Client: Which surface of the target does this nanobody cover? The target is a DUF4911 domain-containing protein from Desulfocapsaceae.

Target sequence: MAVLKTQYLRISKDKFHYLKFILEGYDNLAILSSFDNNGVVVLRYPDGLSRELFELLESIAVDIGPGF

Starting nanobody: QVQLQESGGGLVQAGGSLRLSCAASGGTVSSYIMGWFRQAPGKEREFVAASEHGDLSPYYADSVRGRFTISRDNAKNTVYLEMNSLKPEDTAVYYCAASRIPFVILLNEDGYSFWGQGTQVTVSS

Structure prediction before any mutation:
Amino acid sequence: MAVLKTQYLRISKDKFHYLKFILEGYDNLAILSSFDNNGVVVLRYPDGLSRELFELLESIAVDIGPGF
Amino acid sequence: QVQLQESGGGLVQAGGSLRLSCAASGGTVSSYIMGWFRQAPGKEREFVAASEHGDLSPYYADSVRGRFTISRDNAKNTVYLEMNSLKPEDTAVYYCAASRIPFVILLNEDGYSFWGQGTQVTVSS
Repeated sequence: MAVLKTQYLRISKDKFHYLKFILEGYDNLAILSSFDNNGVVVLRYPDGLSRELFELLESIAVDIGPGF
Repeated sequence: QVQLQESGGGLVQAGGSLRLSCAASGGTVSSYIMGWFRQAPGKEREFVAASEHGDLSPYYADSVRGRFTISRDNAKNTVYLEMNSLKPEDTAVYYCAASRIPFVILLNEDGYSFWGQGTQVTVSS
């Protein structure tokens, strides 16, 4: 059984559902949940998929960061 | 590739203040999310603070919120960590880090690709 890792990140507050939709389109590469009221979200993902997750995040960062 | 060098560490009494600097070369700090992490002996490296592009609000670990301030000087290509009201539990090697992933603040070390060598901060009681 793969070990699940946790990644915390701050995104734009209005982009939670957008990020969730993208992750669902990537076969639920990571499971998204809300963490606090400051736009911090939690991603839980298999350890073996870290590279794929960070590549995806880099590709969509402009769309989920503050100012979008 | 950006290279990072910390300075400003040292020995300070509890309640004191210290400012760390992180000078960047081979890249510009404005192109990265810049963060500070720390590692006490026998513990995992932990998030301290991160700043994103522009003037958007930085993010701080709960243990330092209200005591530490991260800032940047893009003209000097340098990031700072102003540490006030220092406690013995702040004793650690402090690392500057940069992430290629723009616009979002990553609170775990896994998302940071570039690291300095670290600077020791020791807070005596």

Consultant: It covers a strand edge around target residues K5 to R10, the neighboring helical surface from F54 to I64, and the loop that follows. CDR3 makes most of the contacts, with CDR2 alongside. Numbering is sequential along each chain and follows no antibody scheme. All structures and binding outcomes here are computed, not measured.

Client: What does V104->D do in the binder?

Consultant: V104 rests against target I64, and predicted affinity falls with aspartate there. The mutant has no reliable pose, but a likely cost is putting a charge against a hydrophobic side chain.

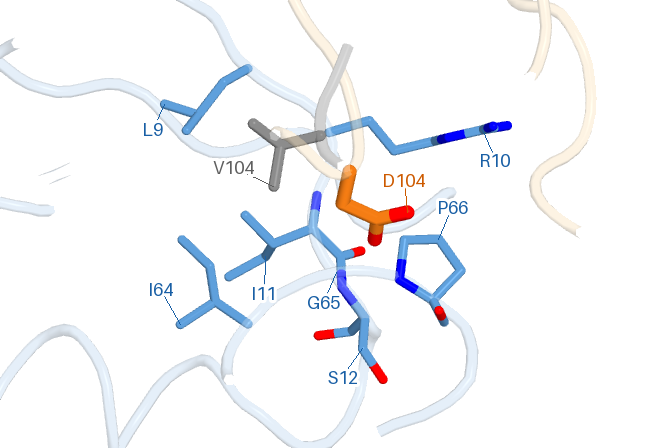
V104->D overlaid on the starting pose near target L9 and I64, with the old side chain gray, the new one orange and target residues blue. The close-ups each come from a single predicted structure, whose polar contacts are dashed; the text goes by what most predictions agree on, which may be fewer bonds.

Client: And D110->S?

Consultant: D110 forms a salt bridge with target K5 and touches target F54. Predicted binding is about unchanged, so the starting design remains the incumbent, the best so far. Serine keeps the F54 contact, while the bridge disappears, as does the contact of binder L56 with target P66. The bridge appears dispensable.

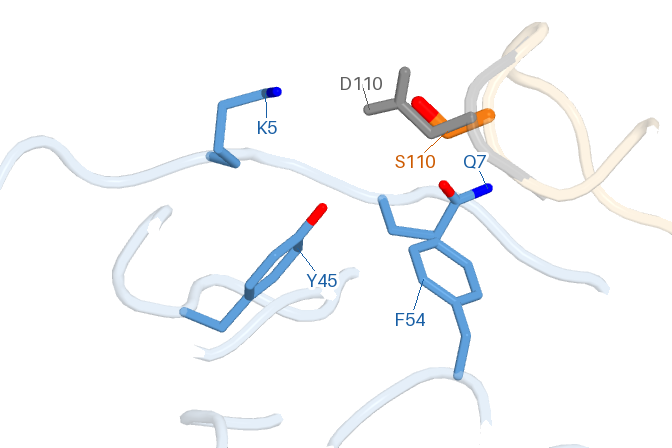
D110->S beside target K5, Q7, Y45 and F54.

Client: What about I101->Y/L106->I?

Consultant: I101 lies on target F54, L57 and E58, and L106 on target L9. The pair is predicted to impair binding and yields no dependable pose. Tyrosine may be too bulky, or isoleucine's branching may fit poorly; their effects cannot be separated.

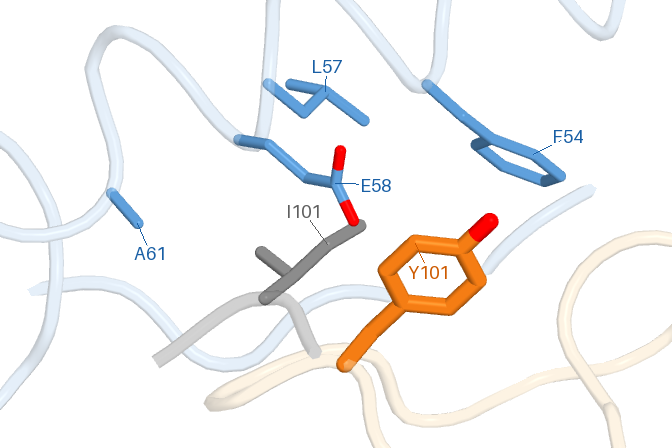
The I101->Y substitution against target F54, L57, E58 and A61.

Client: How does P102->F fare?

Consultant: P102 touches A61 on the target helix. This mutant is inferior by the score, and its placement is uncertain. Proline restricts the backbone, so a large aromatic replacement could both loosen CDR3 and crowd the helix.

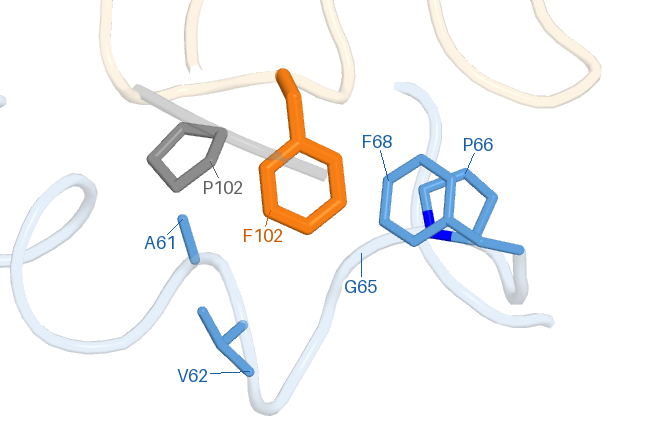
P102->F near target A61, V62 and F68.

Client: What happens with L107->F?

Consultant: L107 pairs its backbone with target Y8 and nestles against target Y8 and V40. Predicted affinity falls. No trustworthy pose emerges, but a rigid ring may not fit there without disturbing the backbone hydrogen bond.

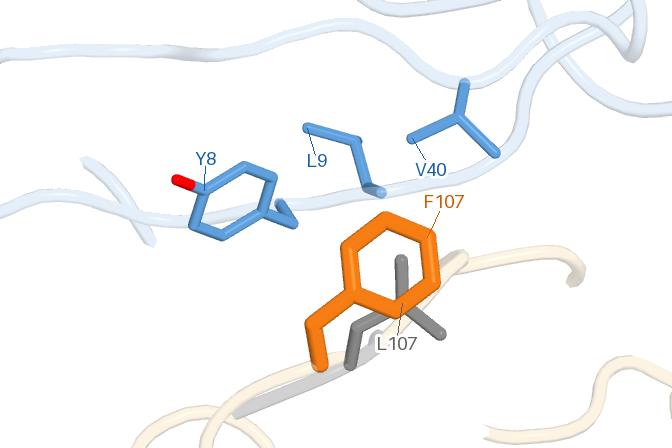
L107->F overlaid on the incumbent's pose, with target Y8, L9 and V40.

Client: Suppose the substitution is V104->T?

Consultant: This again replaces the valine against target I64, and the mutant is predicted to bind more weakly, with its contacts unresolved. Threonine is nearly valine's shape but trades a methyl for a hydroxyl. Together with the aspartate result, that suggests a preference for a nonpolar side chain.

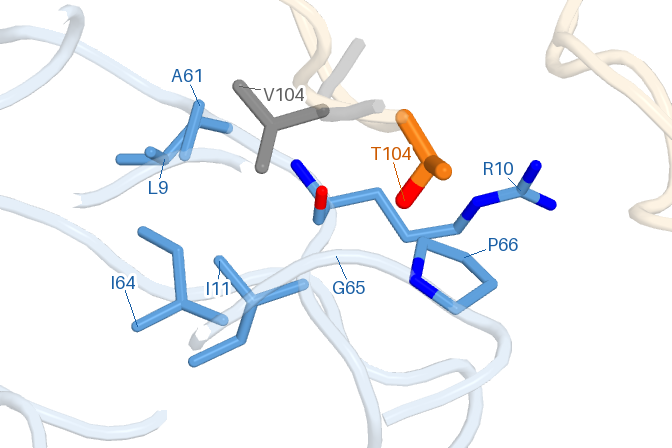
V104->T overlaid on the incumbent's pose, near target L9, A61 and I64.

Client: What comes of N108->Y/D110->I?

Consultant: N108 hydrogen-bonds to target Q7 and the backbone of T6 and Y8, while D110 meets target K5 and F54. The combination is predicted to impair binding and cannot be placed confidently. Since serine is tolerated at 110, losing asparagine's hydrogen bonds is a plausible cause, though isoleucine could also contribute.

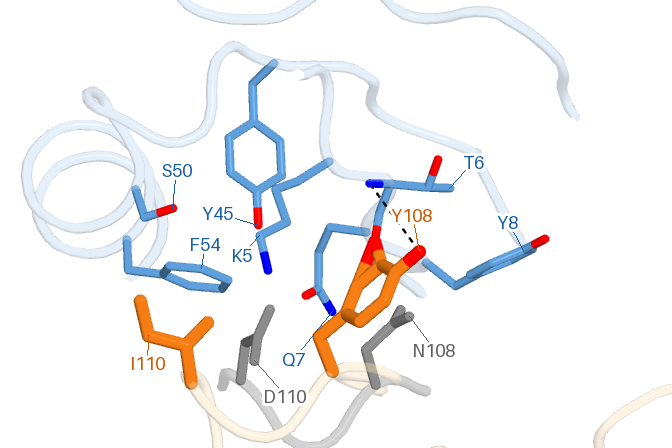
N108->Y/D110->I beside target K5, T6, Q7, Y8 and F54.

Client: And I101->Y/L106->D?

Consultant: The original residues cover the target helix and target L9, respectively. Predicted affinity falls, with no firm pose to inspect. A carboxylate beside L9 could be costly, but tyrosine appears in both mutants at 101 so far and may itself be the problem.

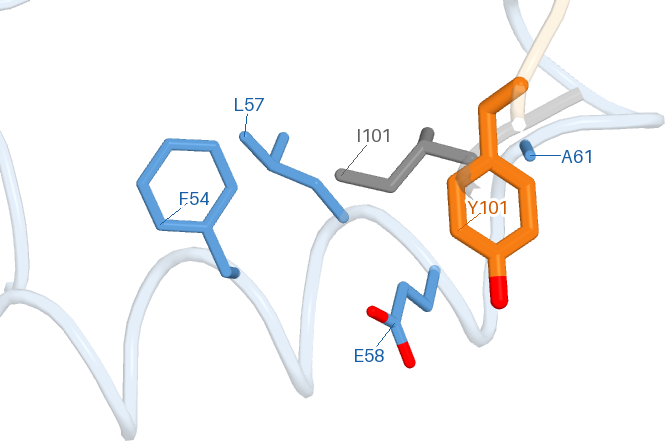
The I101->Y substitution near target F54, L57, E58 and A61.

Client: Over in CDR2, what does E52->T/Y59->D do?

Consultant: E52 has no consistent target contact, and Y59 leans on target V40. The mutant is about level by the score and is not kept. D59 forms a salt bridge with target R10, and binder V104 gains target A61. However, binder S57 and I105 lose a hydrogen bond and packing, respectively, with R10, and binder L106 loses target L9. Gains and losses may cancel.

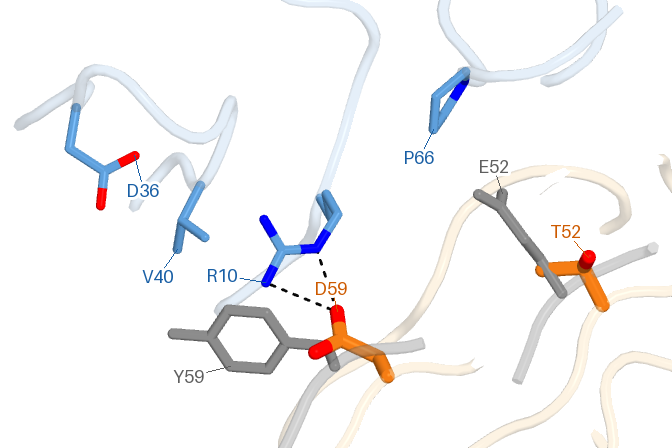
E52->T/Y59->D with target R10, D36, V40 and P66.

Client: What about F103->K?

Consultant: F103 sits on target A61 and V62. Predicted affinity rises, and this mutant becomes the incumbent. Lysine lies along target V62, G65 and F68 and hydrogen-bonds to the backbone of P66. It probably suits this junction of helix and loop because its hydrocarbon stem can pack while its amine reaches an exposed carbonyl.

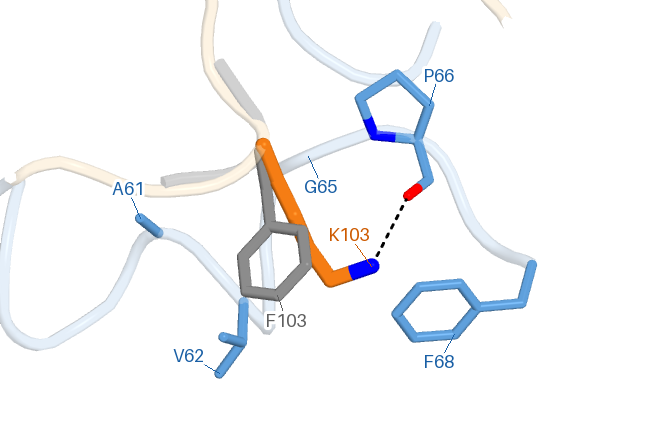
F103->K among target A61, V62, G65, P66 and F68.

Client: With K103 in place, how does L106->N fare?

Consultant: It replaces the leucine touching target L9, and the mutant is predicted to bind far more weakly. Its pose is unreliable. A smaller, polar side chain may give up hydrophobic contact without finding a compensating hydrogen bond in this version of the loop.

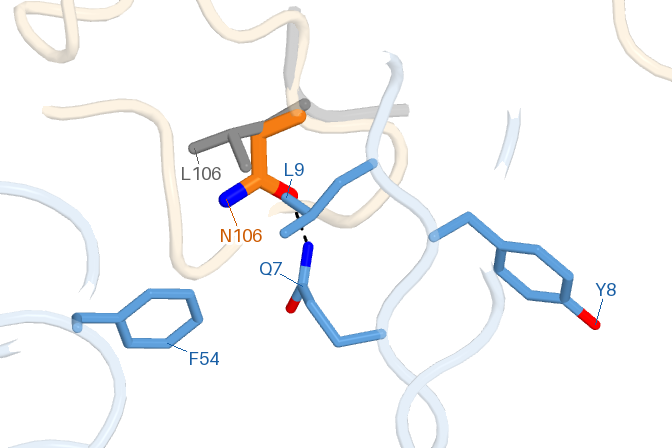
L106->N beside target Q7, Y8, L9 and F54.

Client: And I101->M/L106->N?

Consultant: I101 contacts target F54, L57 and E58, and L106 contacts target L9. Together the substitutions are predicted to improve binding, and both join K103 in the incumbent. M101 keeps the same helix partners, N106 retains L9 and hydrogen-bonds to target Q7, and binder P102 gains target V62. Since asparagine alone is strongly unfavorable, its effect depends on position 101. Flexible, unbranched methionine may let the loop settle where the amide can bond.

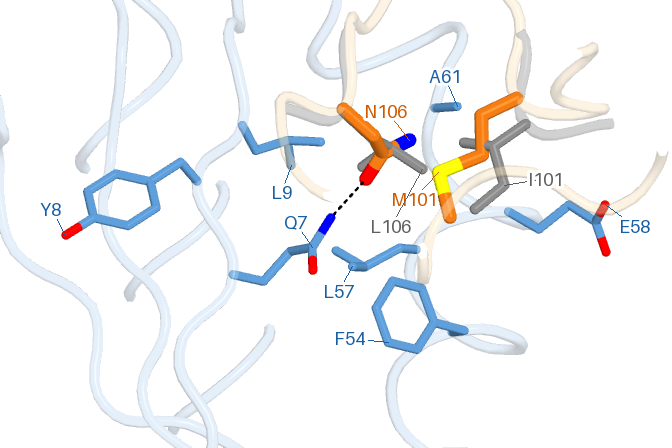
I101->M/L106->N with target Q7, L9, F54, L57 and E58.

Client: What follows from P102->M/N108->H?

Consultant: P102 now touches target A61 and V62, while N108 bonds to the target backbone at T6 and Y8. Predicted affinity falls sharply, leaving no credible pose. Lost proline rigidity, disrupted amide hydrogen bonds or both could be responsible.

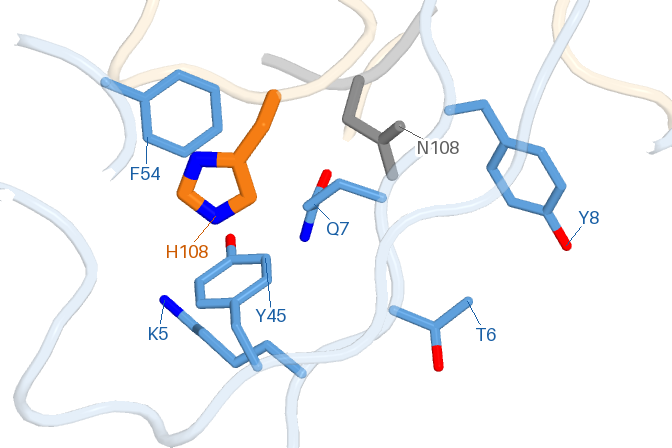
The N108->H substitution near target T6, Q7 and Y8.

Client: What does the reversal K103->F do?

Consultant: In the incumbent, K103 lies against target V62 and G65. The reversal is far inferior by the score. Phenylalanine returns to target A61 and V62, but binder M101 loses target F54 and binder P102 loses V62. Position 103 thus seems to influence how its neighbors sit on the helix.

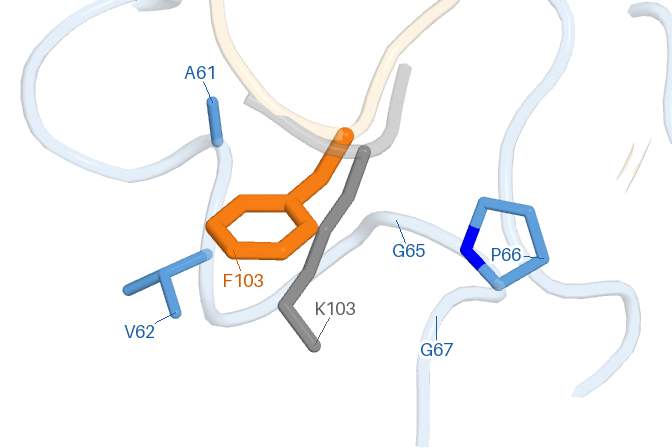
K103->F beside target A61, V62, G65 and P66.

Client: How about N106->W/D110->Y?

Consultant: N106 engages target Q7 and L9, and D110 engages target K5 and F54. This pair is predicted to impair binding severely. The new contacts are uncertain, but two large rings may overcrowd the space between strand and helix, besides displacing the amide that bonds to Q7.

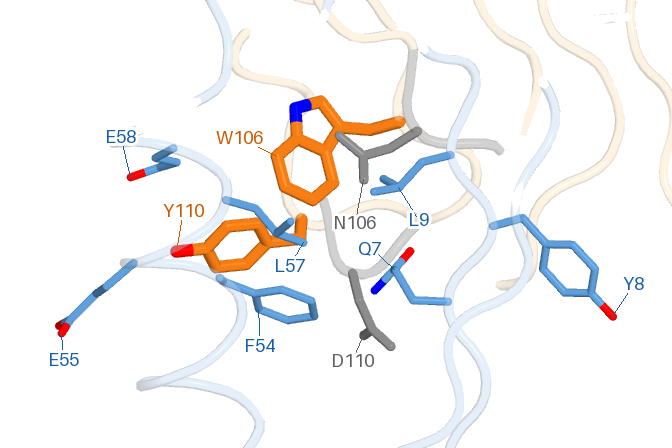
N106->W/D110->Y near target Q7, L9, F54 and L57.

Client: And S57->E/G111->F?

Consultant: Binder S57 has a backbone hydrogen bond to target R10, and G111 only grazes target Q7 and F54. Predicted affinity falls steeply. E57 keeps the bond, F111 meets target F54 and L57, and binder M101 gains target A61, but binder L107 loses target V40. These contacts do not readily explain so large a drop; the loop may need glycine's flexibility, though glutamate cannot be excluded.

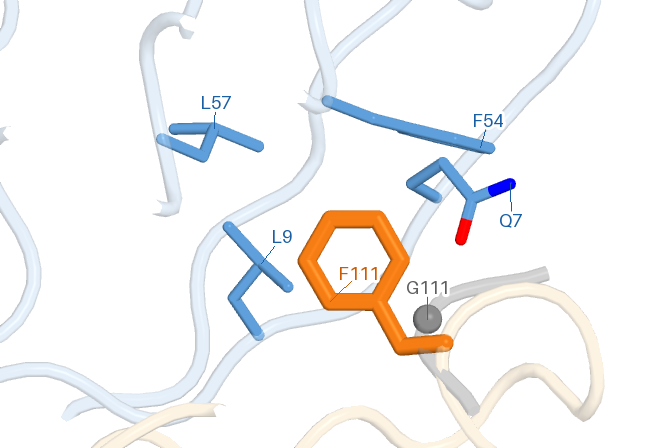
The G111->F substitution with target Q7, L9, F54 and L57.

Client: What happens with L107->E?

Consultant: L107 still pairs with target Y8 and covers target V40. The mutant is predicted to bind much more weakly and has no convincing pose. Glutamate could make the same backbone bond, so the likelier trouble is its charge on a hydrophobic patch. Given the phenylalanine result, shape seems to matter too.

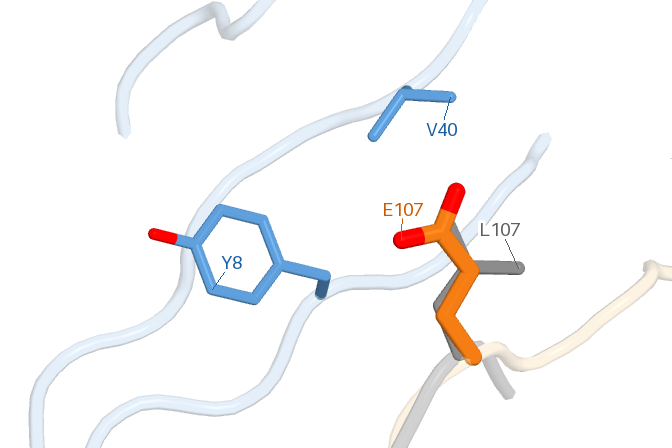
L107->E overlaid on the incumbent's pose, beside target Y8 and V40.

Client: What about N106->L, keeping M101?

Consultant: N106 hydrogen-bonds to target Q7 and touches target L9. Restoring leucine is predicted to impair binding. It only brushes target Q7, Y8, L9 and F54, and binder M101 loses F54, although binder Y59 gains target N38. The preference at 106 therefore appears to switch: leucine alongside I101, asparagine alongside M101.

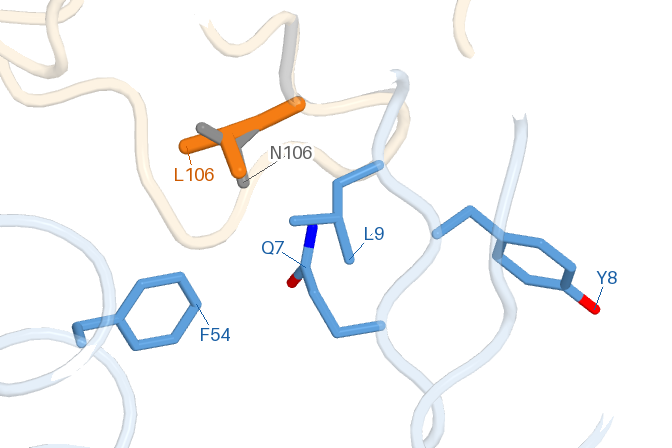
N106->L among target Q7, Y8, L9 and F54.

Client: And S57->Q?

Consultant: Binder S57 makes the backbone hydrogen bond to target R10. Predicted affinity holds about steady, and the incumbent stays. Glutamine scarcely reaches R10, which suggests that this bond contributes little.

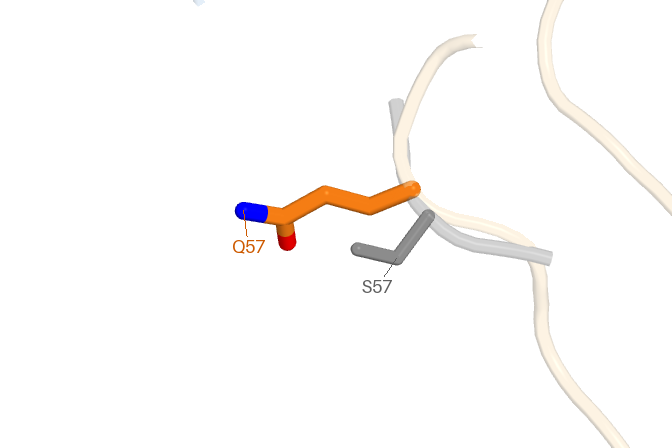
S57->Q, with no target residue close enough to be drawn.

Client: Which design is best overall?

Consultant: The one carrying I101->M/F103->K/L106->N. It is predicted to bind far more tightly than the starting nanobody, with moderate confidence in the modelled interface.

Final sequence: QVQLQESGGGLVQAGGSLRLSCAASGGTVSSYIMGWFRQAPGKEREFVAASEHGDLSPYYADSVRGRFTISRDNAKNTVYLEMNSLKPEDTAVYYCAASRMPKVINLNEDGYSFWGQGTQVTVSS

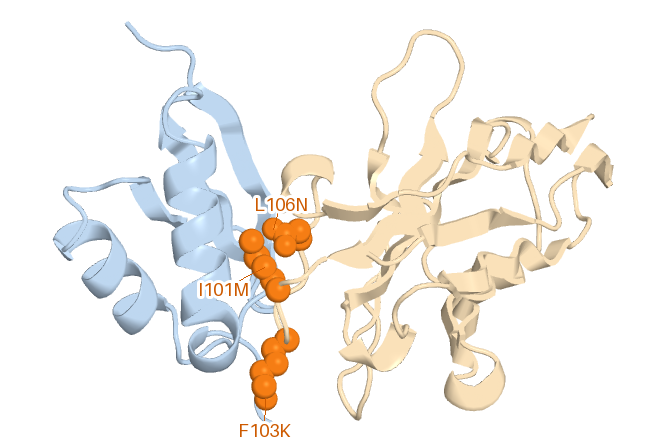
The whole final complex, with the target pale blue, the binder pale orange and the side chains that differ from the start as orange spheres.

Client: So what does this target want from a binder?

Consultant: The predictions favor a CDR3 that pairs with the target strand while covering the adjacent helix. Binder I105 and L107 make backbone hydrogen bonds with target R10 and Y8, and the amide of binder N108 bonds to the target backbone at T6 and Y8. Aliphatic side chains are favored at 104, against target L9, A61 and I64, and at 107, against target Y8 and V40.

Along the helix, they favor flexible methionine at 101, proline at 102 and lysine at 103, reaching toward the target loop. Asparagine at 106 adds a bond to target Q7, but is favored only in company with M101, so the two belong together.

They disfavor polar or charged replacements at 104, a charge or ring at 107, and phenylalanine at 102 or 103. Mutants with aromatics at 101, 106, 108, 110 or 111 also lose predicted affinity, although each carries a second substitution that may share the blame. The salt bridge to target K5 and the CDR2 contacts at 57 and 59 look more forgiving, so the priority is to preserve the close fit of CDR3.